A tyrosine on a loop near the N-terminus marked one edge of this site on phosphoglycolate phosphatase from Photobacterium. Beside that loop lay a short strand and a helix bearing both hydrophobic and charged side chains.

Target sequence: MYTPIPYNMISGVIFDLDNTLVSSALDFDWLRQQLCCAADIDLLQYIADIPDATHRKQLEDKVIEHEIIDARQSSIMPGCHALLSYLRQQNIPTAVVTRNCIQAAKLKIEHHQLQFDRIVSREDFPPKPAPDALLDITQQWQLAPQNILYVGDYIYDLQAAFRANMPSCLVTNGDDLPFTDQASIVVQRLDSLTEILREQACMLQREHVRVVTNVQSGN

Starting minibinder, 66 residues: MRFSREEFERVDRRVKEELRRSPEYLEAEGPPVIIRLPVGGHALEMEMPPKALRKFLELVRRILNE

Backbone model:
């Protein structure tokens, strides 16, 4: 299920961080094994469900440690800077919603000299695919959800966007993914998304110029 | 709901046929994207080069206003 793209302008963009804007090599299957979590269980939920607070904190700290190591080794995804520069030039607000801890998210953002109007890490709201963070950003921006694009690379991103009534853009990074039918837009790389947004903006500018000219002429 | 299944299929075919013949579609380069647009209570899905998006939206709007 997905929210179709609007005919009118996208007025805000929310991003996942890992493998959307910044690379991540964190091996969650390996980490599950190291932390005694079953392969089919969400690691963050597994840790959250640990009753003993001392044990829970020890595992939380190990996940944070590996996220920080991953952040230091991260690279910018192709087309990231161009897309963010374009959105800034168009005065389109941007935000990040990530399942990373805040420390790793900030490190990735600072290391790659990125800027966003808002950063939401896993500490702030129930994690994706819960829509809570997206709904909060929608309220902050005072935009209709259908005019906000959520950009991510994984099924959790698409599910959160749909639950928030937002169109989504799936960035495949060239992979053949089994969930592309749940996205509103599918691109291989961020460069294609920038081009889509330019094409949509050019169409709207042509209509805006005609409308403004006709109103001023017939005044 | 605005369209029967038959009405949607006619719009779907017409948009795709017209877009596939357009210079914006034929001459554009680069990896294709998939766009899913609401049409009459259905979803019109099409794979296209990014630069064809403007023509695609123009065709859909024109055909729906006929």
């Amino acid at each position: 299920m997905y929210t179709p793209i609007p005919y009118n302008m996208i007025s805000g963009v929310i991003f996942d961080l890992d493998n959307t804007l910044v690379s991540s090599a964190l091996d969650f299957d390996w980490l599950r094994q190291q932390l005694c979590c079953a392969a089919d269980i969400d690691l963050l939920q597994y840790i959250a469900d640990i009753p003993d607070a001392t044990h829970r904190k020890q595992l939380e700290d190990k996940v944070i440690e590996h996220e920080i190591i991953d952040a230091r080794q991260s690279s910018i995804m192709p087309g990231c800077h161009a897309l963010l520069s374009y959105l800034r030039q168009q005065n389109i607000p941007t935000a990040v919603v990530t399942r990373n801890c805040i420390q790793a998210a900030k490190l990735k953002i600072e290391h790659h000299q990125l800027q966003f109007d808002r950063i939401v890490s896993r500490e702030d709201f129930p994690p994706k695919p819960a829509p809570d963070a997206l709904l909060d950003i929608t309220q902050q921006w005072q935009l209709a959800p259908q005019n906000i694009l959520y950009v991510g690379d994984y099924i959790y991103d698409l599910q959160a966007a749909f639950r928030a009534n937002m169109p989504s853009c799936l960035v495949t990074n060239g992979d053949d993914l089994p969930f592309t039918d749940q996205a509103s837009i599918v691109v291989q790389r961020l460069d294609s998304l920038t081009e889509i947004l330019r094409e949509q903006a050019c169409m709207l500018q042509r209509e805006h110029v005609r409308v403004v000219t006709n109103v001023q002429s017939g005044n | 709901m605005r369209f029967s299944r038959e009405e949607f299929e006619r719009v779907d075919r017409r948009v795709k046929e017209e877009l596939r013949r357009s210079p914006e579609y034929l001459e554009a380069e680069g990896p294709p994207v998939i766009i899913r647009l609401p049409v009459g209570g259905h979803a019109l899905e099409m794979e296209m080069p990014p630069k064809a998006l403007r023509k695609f939206l123009e065709l859909v709007r024109r055909i729906l206003n006929e």

The binder laid its first strand against the target's loop and strand, while its third helix met the target's helix. Every structure and binding effect here was computed rather than measured. Each mutant changed a binder residue and was compared with the reference, meaning the best design so far.

## Mutant 1: R36M

R36M, in the first strand, was predicted to destabilize the complex severely. Arg36 had rested against the target's Tyr2, Asp181 and Ser184, paired its backbone with Ile5 and Ser184, and hydrogen-bonded to the backbone of Thr180 and Ala183. The mutant could not be placed reliably, so its contacts were unknown, but methionine may have been too nonpolar for these surroundings.

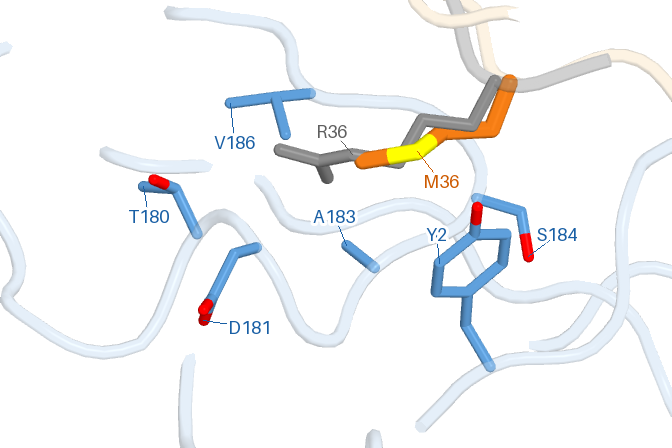
R36M near target Tyr2, Thr180, Asp181 and Ser184, with the old side chain gray, the new one orange and target residues blue. In every panel, a dashed line is a polar contact in that particular model; the discussion ignores those that don't recur across predictions.

## Mutant 2: L57M

L57M, in the third helix, ranked level with the reference. Leucine had contacted the target's Met203, and methionine reached Tyr7 as well. A flexible hydrophobic side chain of similar size apparently did the same job, and leucine stayed.

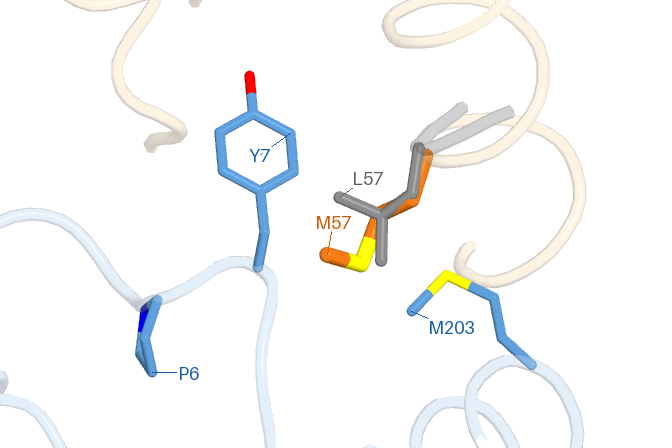
L57M beside target Pro6, Tyr7 and Met203.

## Mutant 3: L57G

L57G came out far behind in the prediction. No dependable binding arrangement emerged. Glycine removed the side chain that had met the target's Met203, and its flexibility may also have loosened the binder's helix.

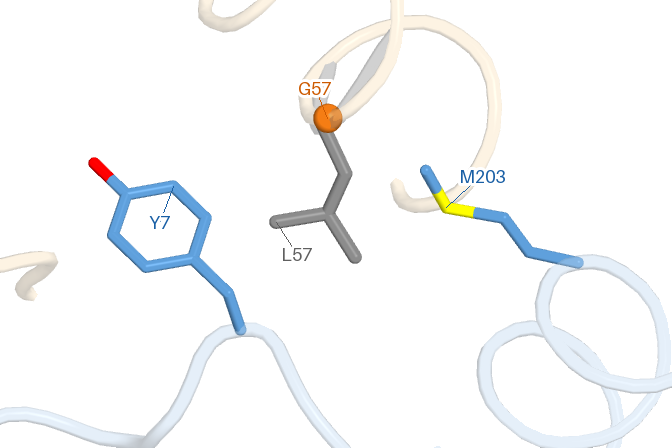
L57G laid onto the reference's pose, with target Tyr7 and Met203.

## Mutant 4: V39I

V39I, in the first strand, was predicted to weaken binding. Both valine and the larger isoleucine only grazed the target's Tyr7, so the contacts did not explain the loss. The starting design remained the reference.

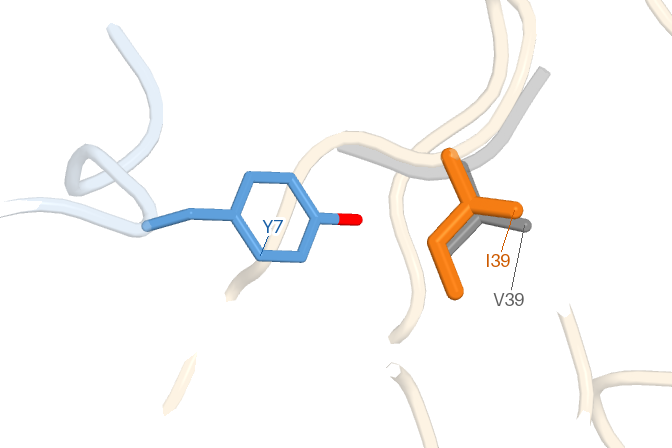
V39I near target Tyr7.

## Mutant 5: L53F

L53F, in the third helix, was predicted to strengthen binding. Leucine had lain against Ile196 and Glu199 on the target's helix. Phenylalanine kept both and added Gln200, along with Ile5 on the N-terminal loop. The larger ring probably filled the space between the target's helix and loop more completely. This mutant became the reference.

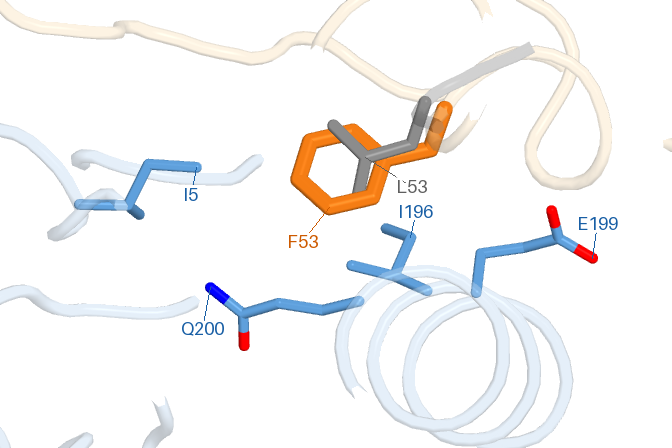
L53F among target Ile5, Ile196, Glu199 and Gln200.

## Mutant 6: V33A

With V33A, in the first strand, the design ranked better. Valine had pressed against the target's Val187 and Ile196, whereas alanine only brushed those residues and Val186. Lighter contact did not itself explain the gain, though trimming a branched side chain may have eased crowding near Ile196, which the binder's Phe53 also touched. V33A joined L53F in the reference.

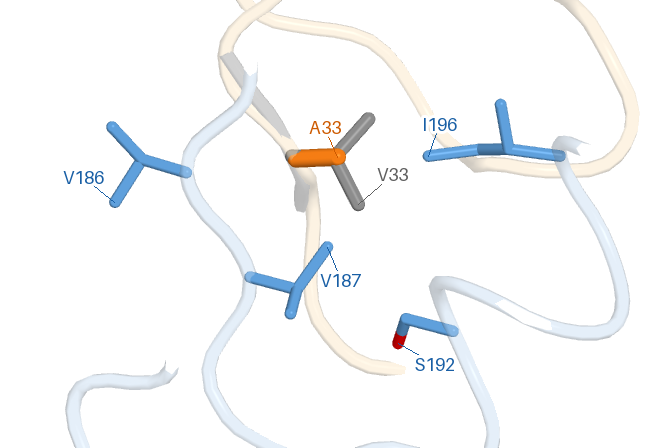
V33A near target Val186, Val187 and Ile196.

## Mutant 7: L57F

L57F was predicted to diminish binding. The ring reached the target's Tyr7 as well as Met203, but binder Ile35 lost contact with target Ile185, and binder Leu37 with Tyr7. The rigid ring may have disturbed the packing of the binder's strand in a way that flexible methionine had not. Leucine was retained.

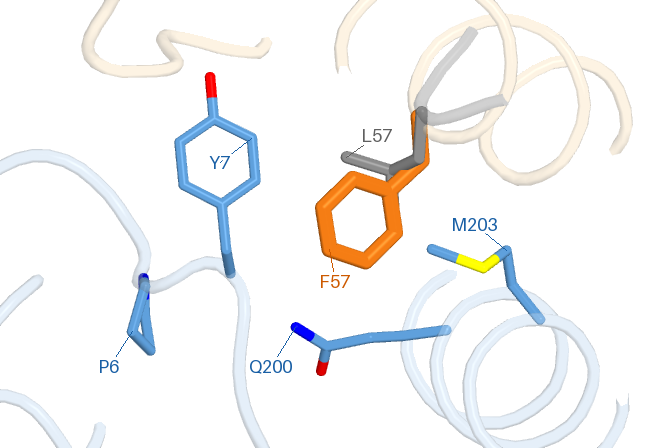
L57F beside target Tyr7, Gln200 and Met203.

## Mutant 8: I35F

I35F, in the first strand, ranked far worse than the reference. Phenylalanine touched the same target residues as isoleucine, Ile185 and Ile196, so no lost partner accounted for the drop. One possibility was that this hydrophobic spot fitted a compact, branched side chain much better than a broad ring.

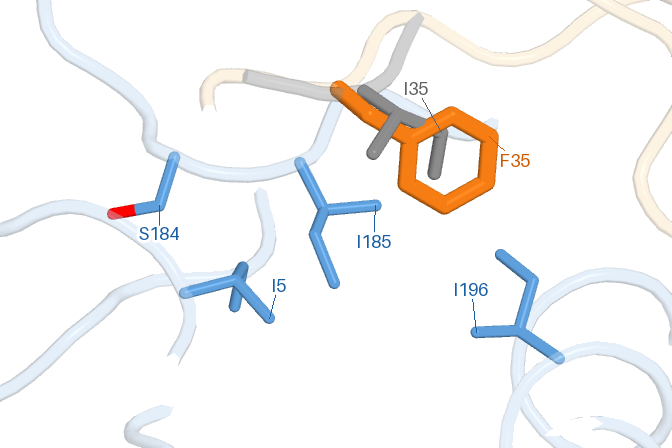
I35F among target Ile5, Ile185 and Ile196.

## Mutant 9: I34M

I34M left predicted binding essentially unchanged. Either residue leaned on the target's Val186 and shared a backbone hydrogen bond with it, a strand pairing that many side chains could support. A new hydrogen bond between binder Glu45 and target Tyr2 brought no evident advantage, and the change was not kept.

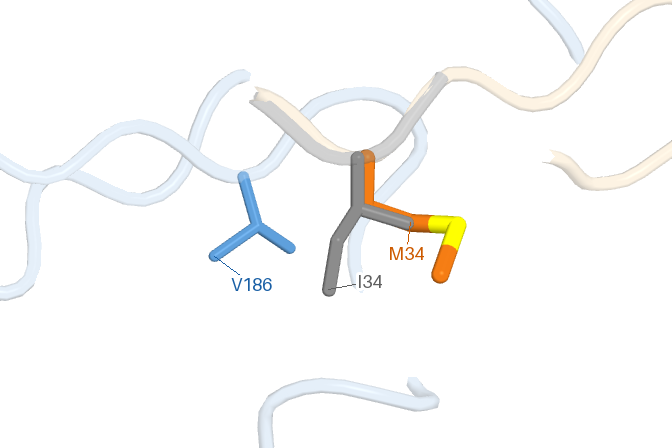
I34M against target Val186.

## Mutant 10: P38A

P38A, in the first strand, came out ahead in the prediction. Proline had contacted the target's Pro4 and Tyr7, with a backbone hydrogen bond to Tyr7. Alanine instead paired its backbone with that of target Ile5. Proline lacks an amide hydrogen, so restoring one plausibly extended the strand's pairing with the loop.

The surrounding packing shifted too, and may have contributed. Binder Ala43 gained contact with target Pro4, while target Tyr7 met binder Leu57 and parted from Leu37 and Val60. P38A was carried forward with V33A/L53F.

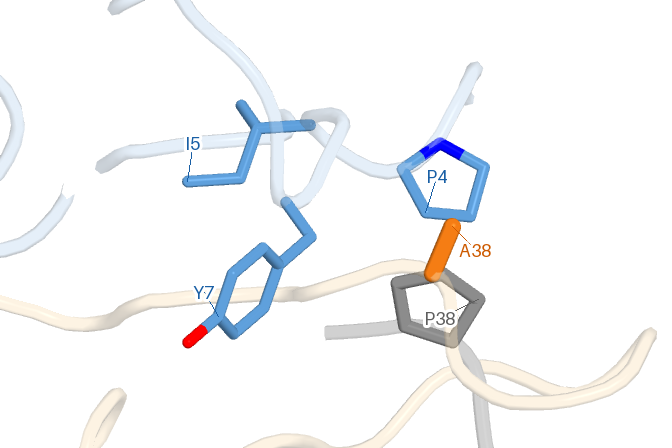
P38A beside target Pro4, Ile5 and Tyr7.

## Mutant 11: R54K

R54K, in the third helix, made no clear difference to the ranking. Both residues lay against the target's Glu199, Cys202 and Met203, close to the like charge of Arg206. The salt bridge to Glu199 gave way to a backbone hydrogen bond, suggesting that the bridge was dispensable while the packing held. Arginine stayed.

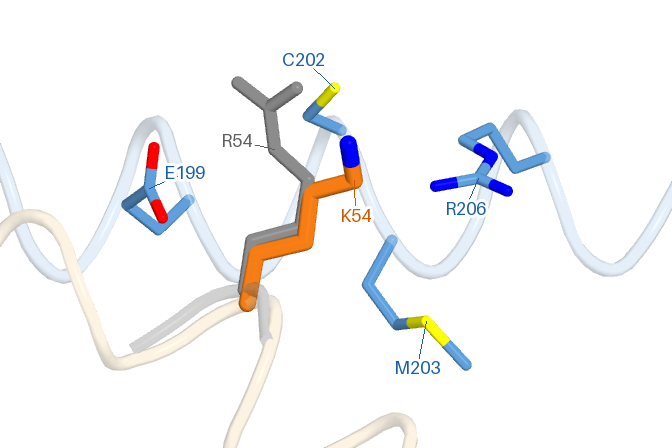
R54K among target Glu199, Cys202, Met203 and Arg206.

## Mutant 12: R61H

R61H, farther along that helix, came out about even in the prediction. Histidine preserved arginine's contact with the target's Tyr7 but lost the salt bridge to Glu207. Charge pairs at an interface's edge often add little because water competes for them, which may have applied here. The reference was unchanged.

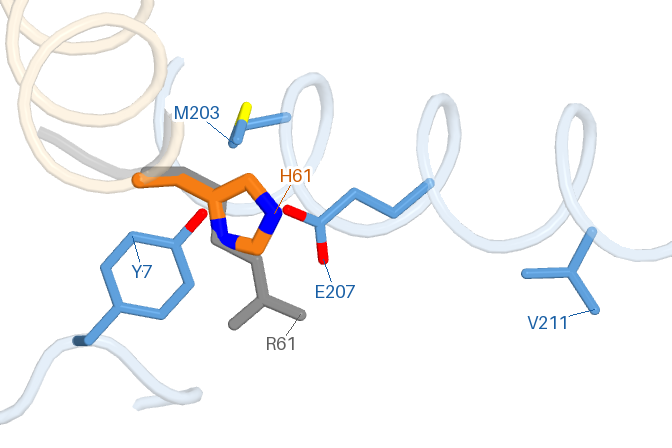
R61H near target Tyr7 and Glu207.

## Mutant 13: R36S

R36S ranked about the same as the reference. Serine gave up arginine's contacts with the target's Thr180, Asp181 and Ala183, but kept the backbone pairing with Ile5 and Ser184 and formed a hydrogen bond to Tyr2. Elsewhere, binder Leu37 and Ala38 picked up target Tyr7 and Pro4, respectively, while binder Ile35 lost Ile185. The gains seemed to offset the losses, suggesting that neither length nor positive charge was essential here. The reference kept arginine.

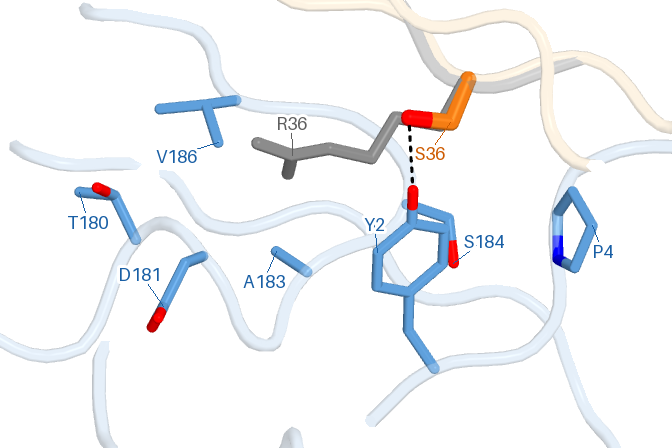
R36S near target Tyr2, Pro4, Asp181 and Ser184.

## Mutant 14: R36E

R36E was predicted to destabilize the complex. Like serine, glutamate kept the backbone pairing and hydrogen-bonded to the target's Tyr2, while losing Thr180, Asp181 and Ala183. Binder Ile35 again parted from target Ile185, this time without new packing elsewhere. A negative charge near the target's Asp181 and backbone carbonyls probably added to the cost.

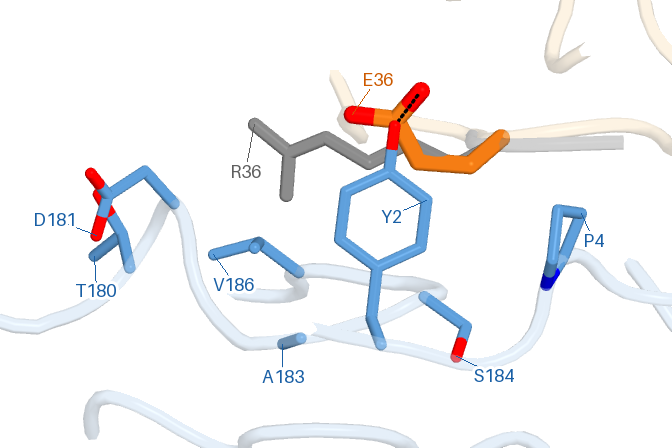
R36E near target Tyr2, Thr180, Asp181 and Ala183.

## Mutant 15: R36L

R36L was predicted to weaken binding greatly. Leucine retained the backbone pairing and touched the target's Tyr2, Pro4 and Ser184, but its side chain could form no hydrogen bonds. Binder Ile35 lost target Ile185, and binder Ala43 lost Tyr2. Taken with methionine, serine and glutamate, this suggested that the position needed a hydrogen-bonding side chain, preferably without negative charge.

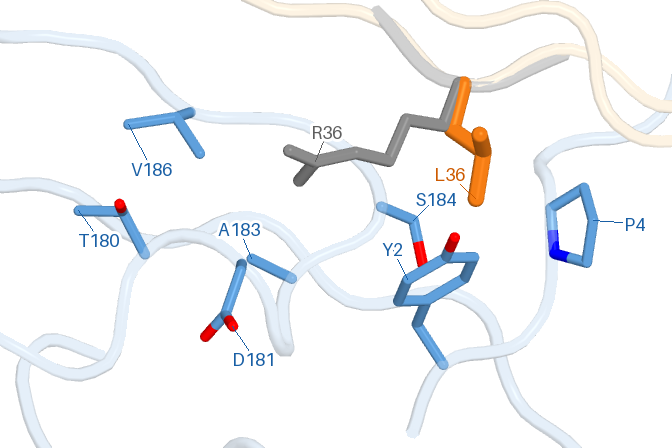
R36L near target Tyr2, Pro4 and Ser184.

## What the predictions favored

The best design overall was V33A/P38A/L53F, which ranked far better than the start.

Final sequence: MRFSREEFERVDRRVKEELRRSPEYLEAEGPPAIIRLAVGGHALEMEMPPKAFRKFLELVRRILNE

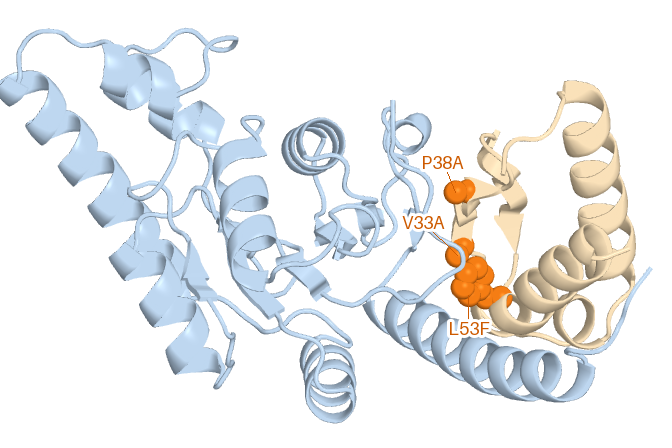
The final complex, with the target pale blue, the binder pale orange and the V33A/P38A/L53F side chains as orange spheres.

In the confidently modelled final interface, binder residues 34, 36 and 38 paired through their backbones with the target's strand and N-terminal loop. Binder Ile35 and Phe53 covered target Ile5 and Ile196, while binder Leu57 met Tyr7, Gln200 and Met203. Salt bridges lined the third helix, although those from positions 54 and 61 could each be lost without a clear predicted cost.

The predictions favored an aromatic ring at binder position 53, isoleucine at 35, a medium-sized hydrophobic residue such as leucine or methionine at 57, and arginine or serine at 36. They also preferred alanine at 33 and 38, probably for its small size at the former and its free backbone amide at the latter. They disfavored hydrophobic or acidic residues at 36, phenylalanine at 35 or 57, glycine at 57, and isoleucine in place of valine at 39.